Shaping a Minibinder for a Fascin Domain

A tyrosine sits beside a phenylalanine in a loop of our target, a fascin domain-containing protein from the leotiomyceta fungi. Around this aromatic landmark lies a site built mostly of loops, and facing it is a helical minibinder of 68 residues. Every structure and every change in binding discussed here is computed, not measured.

The target: MFHSRVEPQPSQYSDSSTVSPVTTPPETEAGNFPDDQDPLRDDGPSLHLVPWPGSTFIIRSVSCGRVLTLINGQITLTEQGSRGSFYWVCVEAKGWLGFRNTVSGKFLGHNDKGMLRCSVDRHQGWENFCFRMRPEGGCVLLMTHWDRLWHVGFKKEDGKEKLAKIGDGASDGIVWEFIKV

The starting binder: MLSEDEIEAIVAEEFAEFVALHPGLSPREEAVWREMFRQVADYYPAQGEITPEEIRERIRAFYRAMLQ

The two are predicted to dock like this:
């Protein structure tokens, strides 16, 4: 069961324990690519990139093809092309990734119940992200929960599926791909 | 309350000015920017009453922030 409060935001970074579990080493140019695609070609969008600071991304669910969207004040998955704002600027603060909505200027995060929202102007503990690449492709998106990392996934609330940080079981988390714009 | 047609006209006008100031955009880059302008223009009226001039100001503030 998700607890909605009491956890202090781990935004009081202790540098000994706050490093991102990162899979983007900057010196490694030979990331074991199969060499069959170059997602950085100038002629089109790069698909299946991992996020990094300084670029803008569409954040798409691999299983359903819908994208992380701010619409009507809420975070949900929509089909690309419906109304809503689904462009996200990736930033970094104190070793954690953050995602700022290009339209609202607000940061993706969670509320005191762990439900995803996009309503604050700051990148601190409840807006901290990292990711892990999966051997099968795509990546899982992780948020802090005390001293643990919890997957972003679906949680039922009032009979509806909503995006939330849901726990550390990898099989329950949404698999994402990041499309650089 | 602004109509869809009024909002579309605002977006078209602001985008035309934007393209004139940035003539090196590829067709794909233009499509992305126009989509973001429309998303801005849809976002602010949903937050409450807003004038056409305020929508134009939000679009301009948006792309200035994105380009700095």

That tyrosine is target Y87. The binder's second helix lies across it and reaches target R83 and V103, while the third helix rests against target T102. Each variant mutates the binder and is compared with the working design, the best one so far.

Could you say whether F62→V, in the third helix, is a favourable change?

Result: Yes, it is predicted to be favourable. The phenylalanine rests against target T102, whereas valine only grazes T102 and V103. Binder Y44 meanwhile gains a hydrogen bond to the backbone of target V103, so the benefit may be indirect. V62 enters the working design.

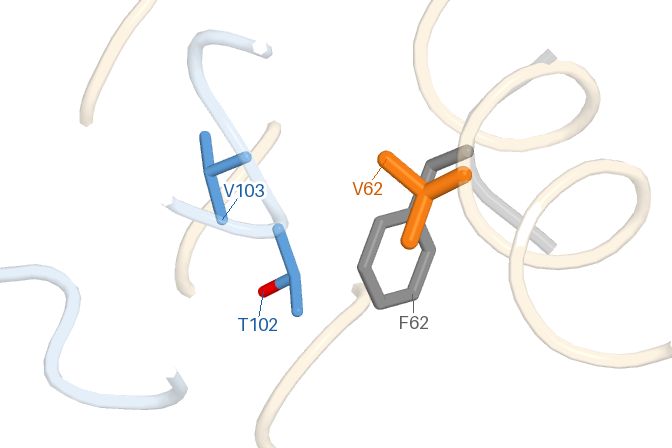
F62→V near target T102 and V103, with the old binder laid onto the new pose, the old side chain gray, the new one orange and target residues blue. Dashes in these pictures mark polar contacts in a single prediction; a bond that most other predictions lack is treated as absent in the text.

Would R28→F, early in the second helix, make the binder better?

Result: Probably not; predicted binding looks unchanged. In the current model the arginine has no stable partner, and the ring settles against target G44, P45 and V181. The added contact brings no evident benefit, so R28 stays.

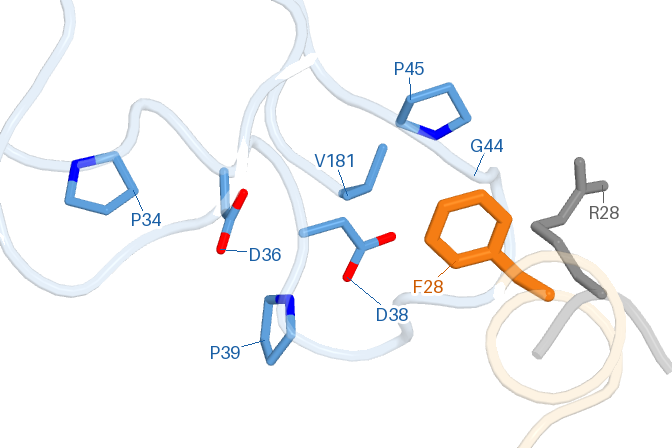
R28→F with target G44, P45, V181 and nearby residues.

Is A65→R, in the third helix, worth synthesizing if we want tighter binding?

Result: Likely so, as modelled binding improves. Alanine has no lasting contact, but arginine reaches target G105 and hydrogen-bonds to the backbone of T102 and V103. Those bonds seem to outweigh the nearby positive charge of target R100. We carry R65 forward.

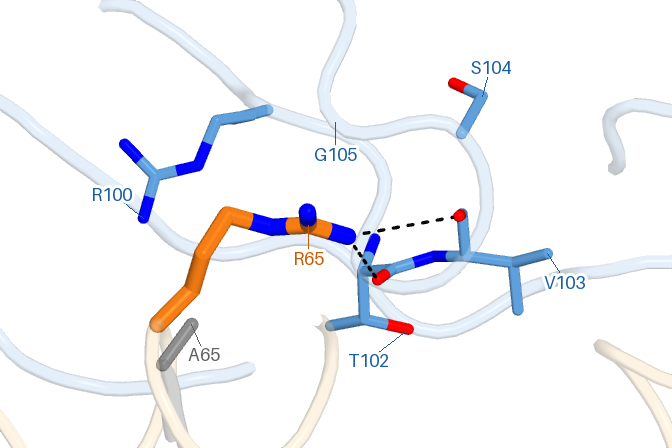
A65→R beside target R100, T102, V103 and G105.

Is Y43→A, in the second helix, a favourable change?

Result: No, it is predicted to be strongly unfavourable. Tyrosine covers target L70, V103 and S104, while alanine hardly reaches V103. Binder Y44 also loses its hydrogen bond, and binder M66 its contact with target T102. The ring probably steadies the whole patch, and we keep it.

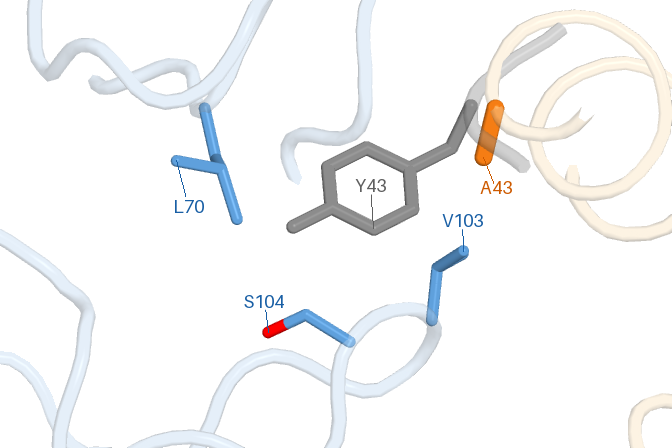
Y43→A with target L70, V103 and S104.

Would R65→K improve the binder?

Result: Probably not; its computed binding is worse. Lysine keeps the charge but lies against target R100, without the bonds to the T102 and V103 backbone. This suggests that arginine's branched tip, with its several hydrogen-bond donors, offers something charge alone cannot.

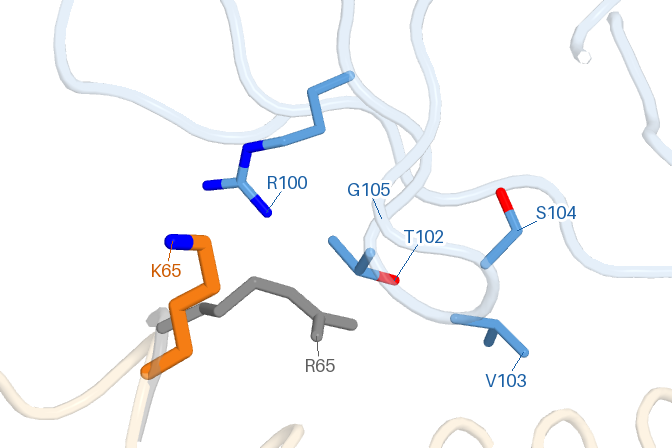
R65→K beside target R100, T102, V103 and G105.

Is the R28→W variant worth making?

Result: Probably not; binding is expected to stay about the same. Arginine now touches target G44 and P45. Tryptophan keeps both, adds target D43 and V181, and bonds to the D43 backbone. The contacts do not explain why this earns nothing, and R28 remains.

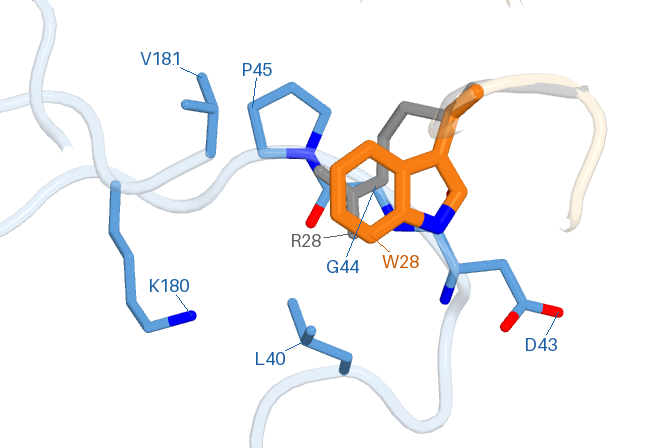
R28→W with target D43, G44, P45 and V181.

Would you call E35→F, midway along the second helix, favourable?

Result: No, the prediction is far worse. Glutamate lies against target F86 and Y87 and hydrogen-bonds to Y87. Phenylalanine still touches Y87 but loses both that bond and the F86 contact. This aromatic patch apparently wants a polar partner here.

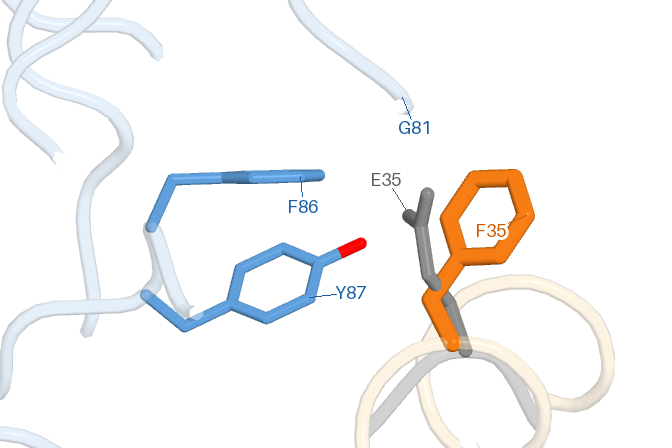
E35→F with target G81, F86 and Y87.

Would V32→I, a turn earlier, give a better binder?

Result: Probably not; the model sees little difference. Both branched side chains nestle against target Y87 and V181. The extra carbon finds no new partner, and V32 stays.

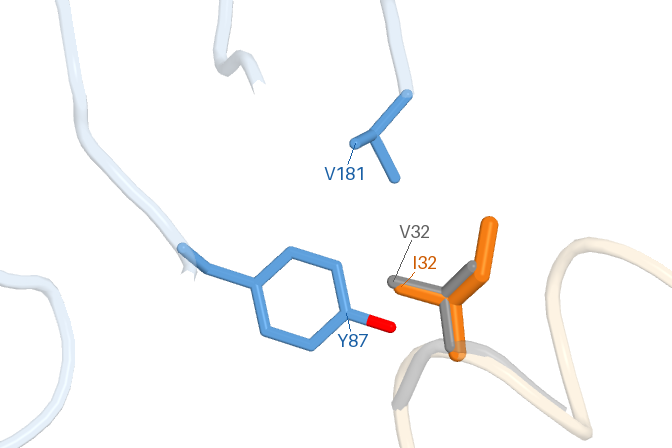
V32→I beside target Y87 and V181.

Does Y44→A, in the second helix, merit synthesis?

Result: No, it is predicted to bind worse. Alanine cannot make tyrosine's hydrogen bond to the target V103 backbone. Binder R65 gains packing against target T102, but binder E4, Y43 and M66 lose their links to target R83, L70 and T102, respectively. We retain Y44.

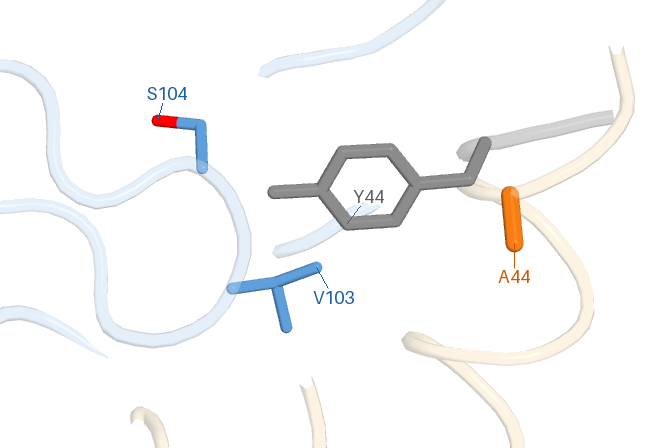
Y44→A with target V103 and S104.

Can you tell whether R65→M favours binding?

Result: It does not; predicted binding falls sharply. Methionine fits against target R100, T102 and G105 but makes neither backbone hydrogen bond, and the salt bridge from binder E4 to target R83 disappears. As with lysine, the missing bonds are the likely cost, even though the like-charge pairing is now gone.

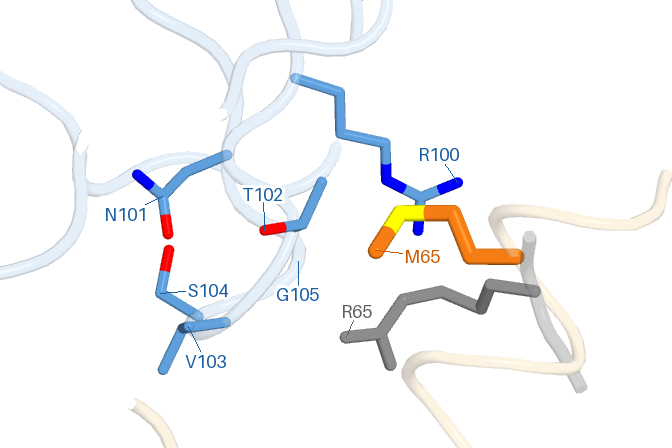
R65→M beside target R100 through G105.

Would D42→H, in the binder's second helix, be an improvement?

Result: Probably not; it looks far worse in the model. Aspartate forms a salt bridge with target R83. Histidine still touches that arginine and hydrogen-bonds to it, but carries no negative charge, which probably explains the loss. New contacts from binder V62 and R65 do not compensate.

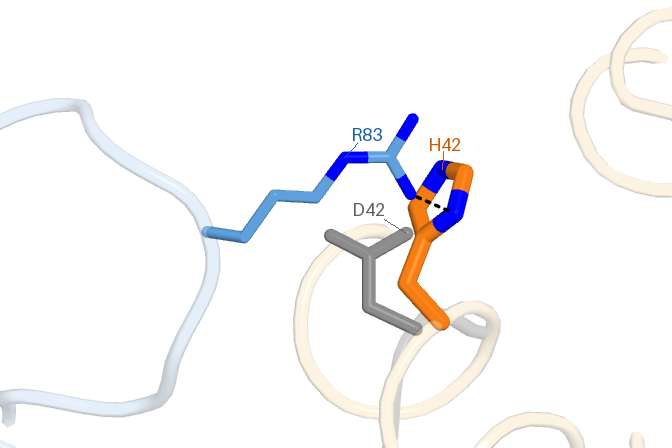
Binder D42→H facing target R83.

Is the reversal V62→F worth synthesizing for tighter binding?

Result: Probably not; computed binding looks unchanged. Either residue now contacts target T102, and with phenylalanine, binder R65 also touches target R100. Valine's earlier advantage does not reappear with R65 present, so it may depend on its neighbours. V62 stays.

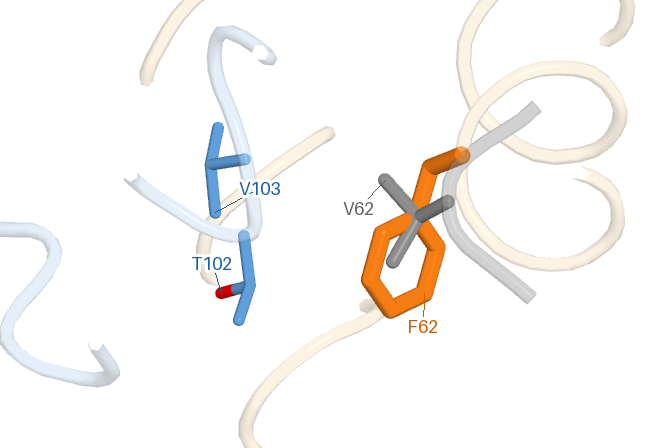
V62→F near target T102 and V103.

Is E29→K, early in the second helix, favourable for binding?

Result: Yes, the prediction is favourable. Glutamate has no settled contact, whereas lysine hydrogen-bonds to the backbone of target P39 and V181 and lies along target R41 and D42. The adjoining binder loop engages too: H22 and L25 meet target L40, and binder S26 bonds to target D42. A positive donor plausibly suits this acid-rich stretch. K29 joins the working design.

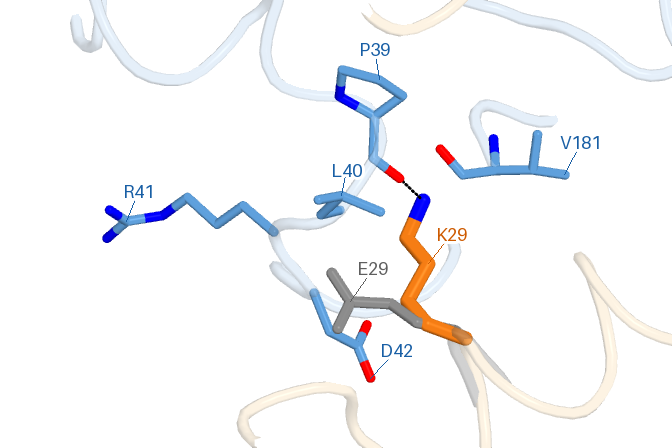
E29→K with target P39, L40, R41, D42 and V181.

With K29 in place, would Y44→A make the binder better?

Result: Probably not; modelled binding is again worse. The tyrosine's packing and backbone bond at target V103 vanish, and binder Y43 once more loses target L70. The new contacts around binder K29 do not seem to make Y44 dispensable.

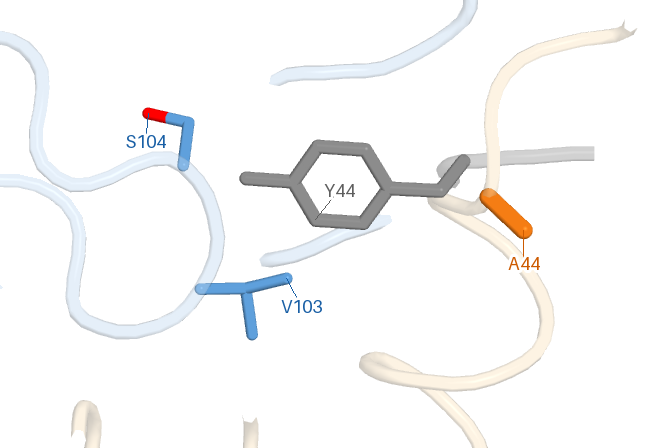
Y44→A beside target V103 and S104.

Should we synthesize R28→H in search of tighter binding?

Result: Probably not; the prediction hardly moves. Arginine by now has a salt bridge to target D42, which histidine gives up while keeping target G44 and P45. Binder K29 gains packing against target P39 and L40, perhaps offsetting the loss. R28 is retained.

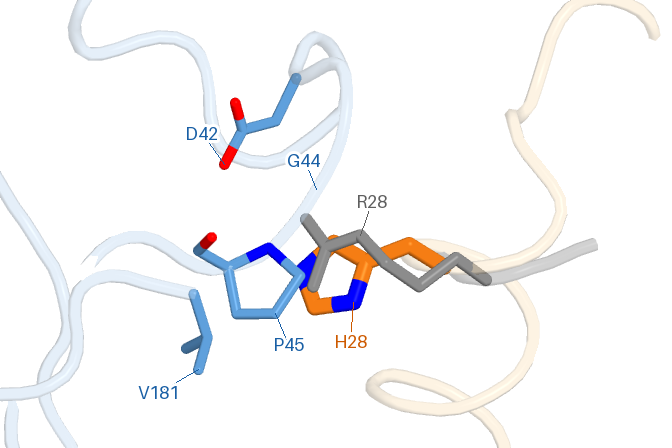
R28→H with target D42, G44, P45 and V181.

Would you judge W33→Y, in the second helix, a favourable change?

Result: It is predicted to be neutral. Tryptophan leans on target P39 and L40, while tyrosine keeps L40 and bonds to the P39 backbone. Binder Y44 and Y63 gain contacts as M66 and L67 lose some, in what looks like an even trade. W33 stays.

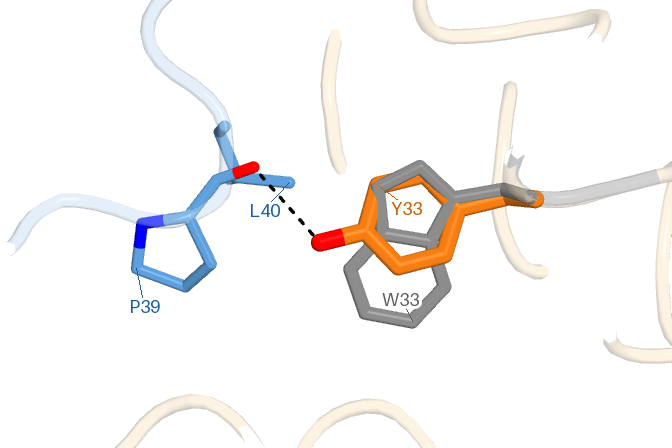
W33→Y beside target P39 and L40.

Would V40→F, further along that helix, improve matters?

Result: Probably not; predicted binding is much worse. Both residues touch target V103, but with phenylalanine, binder M36 loses target T102, binder Y43 loses target L70, and binder Y44 loses its backbone bond. Despite gains at binder K29 and D42, the ring seems too bulky to let its neighbours settle.

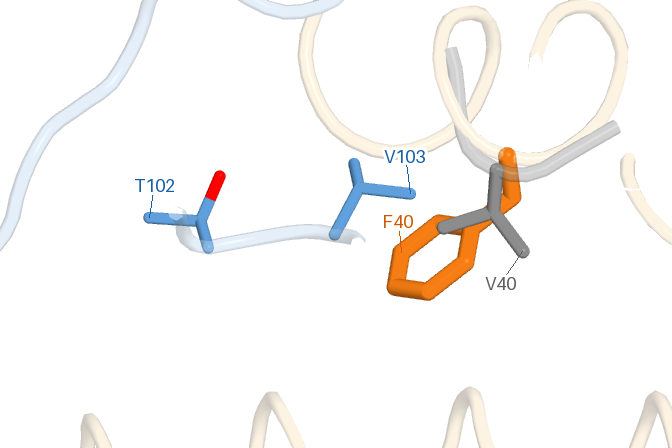
V40→F with target T102 and V103.

Is Q39→M, next door, worth synthesizing?

Result: Probably not; expected binding is about the same. Glutamine touches target G84, S85 and Y87 and bonds to the G84 backbone. Methionine exchanges G84 for target F86 and V103, while binder E35 loses its F86 contact. Nonpolar packing may make up for the lost bond, and Q39 stays.

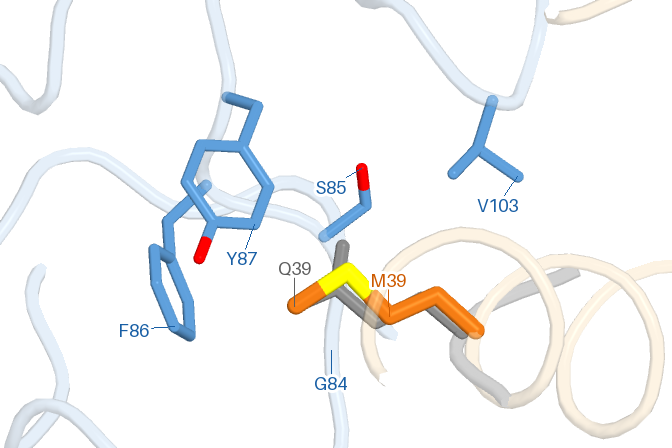
Q39→M with target G84, S85, F86, Y87 and V103.

The best design overall is therefore E29→K/F62→V/A65→R, predicted to bind far better than the start, with a confidently modelled interface.

Its sequence: MLSEDEIEAIVAEEFAEFVALHPGLSPRKEAVWREMFRQVADYYPAQGEITPEEIRERIRAVYRRMLQ

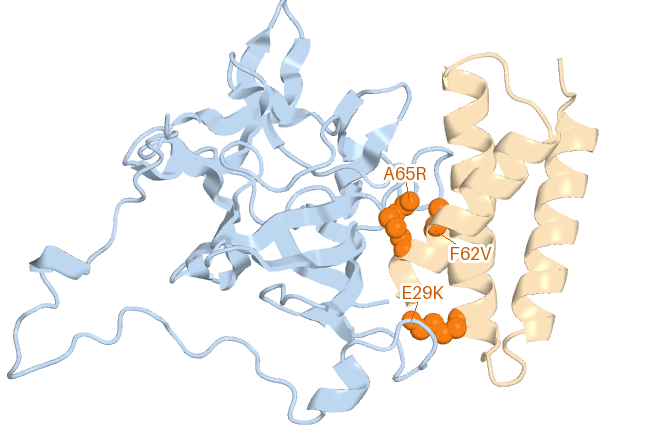
The whole final complex, with the target pale blue, the binder pale orange and the side chains of E29→K/F62→V/A65→R as orange spheres.

What, then, does this target want? The predictions favour side chains that donate hydrogen bonds to its loop backbone: binder K29 to target P39 and V181, binder Y44 to target V103, and binder R65 to target T102 and V103. They also favour glutamate at binder position 35 for target Y87, and aspartate at binder position 42 for target R83. Against target V103, they prefer a broad tyrosine at binder position 43 and a compact valine at 40.

Binder positions 28, 32, 33 and 39 accept the substitutions tried without predicted gain, even when a backbone bond is added, and valine's advantage at 62 seems to depend on context. The predictions argue against trimming binder Y43 or Y44 to alanine, putting phenylalanine at 35 or 40, giving up the charge at 42, or treating lysine or methionine as a stand-in for R65.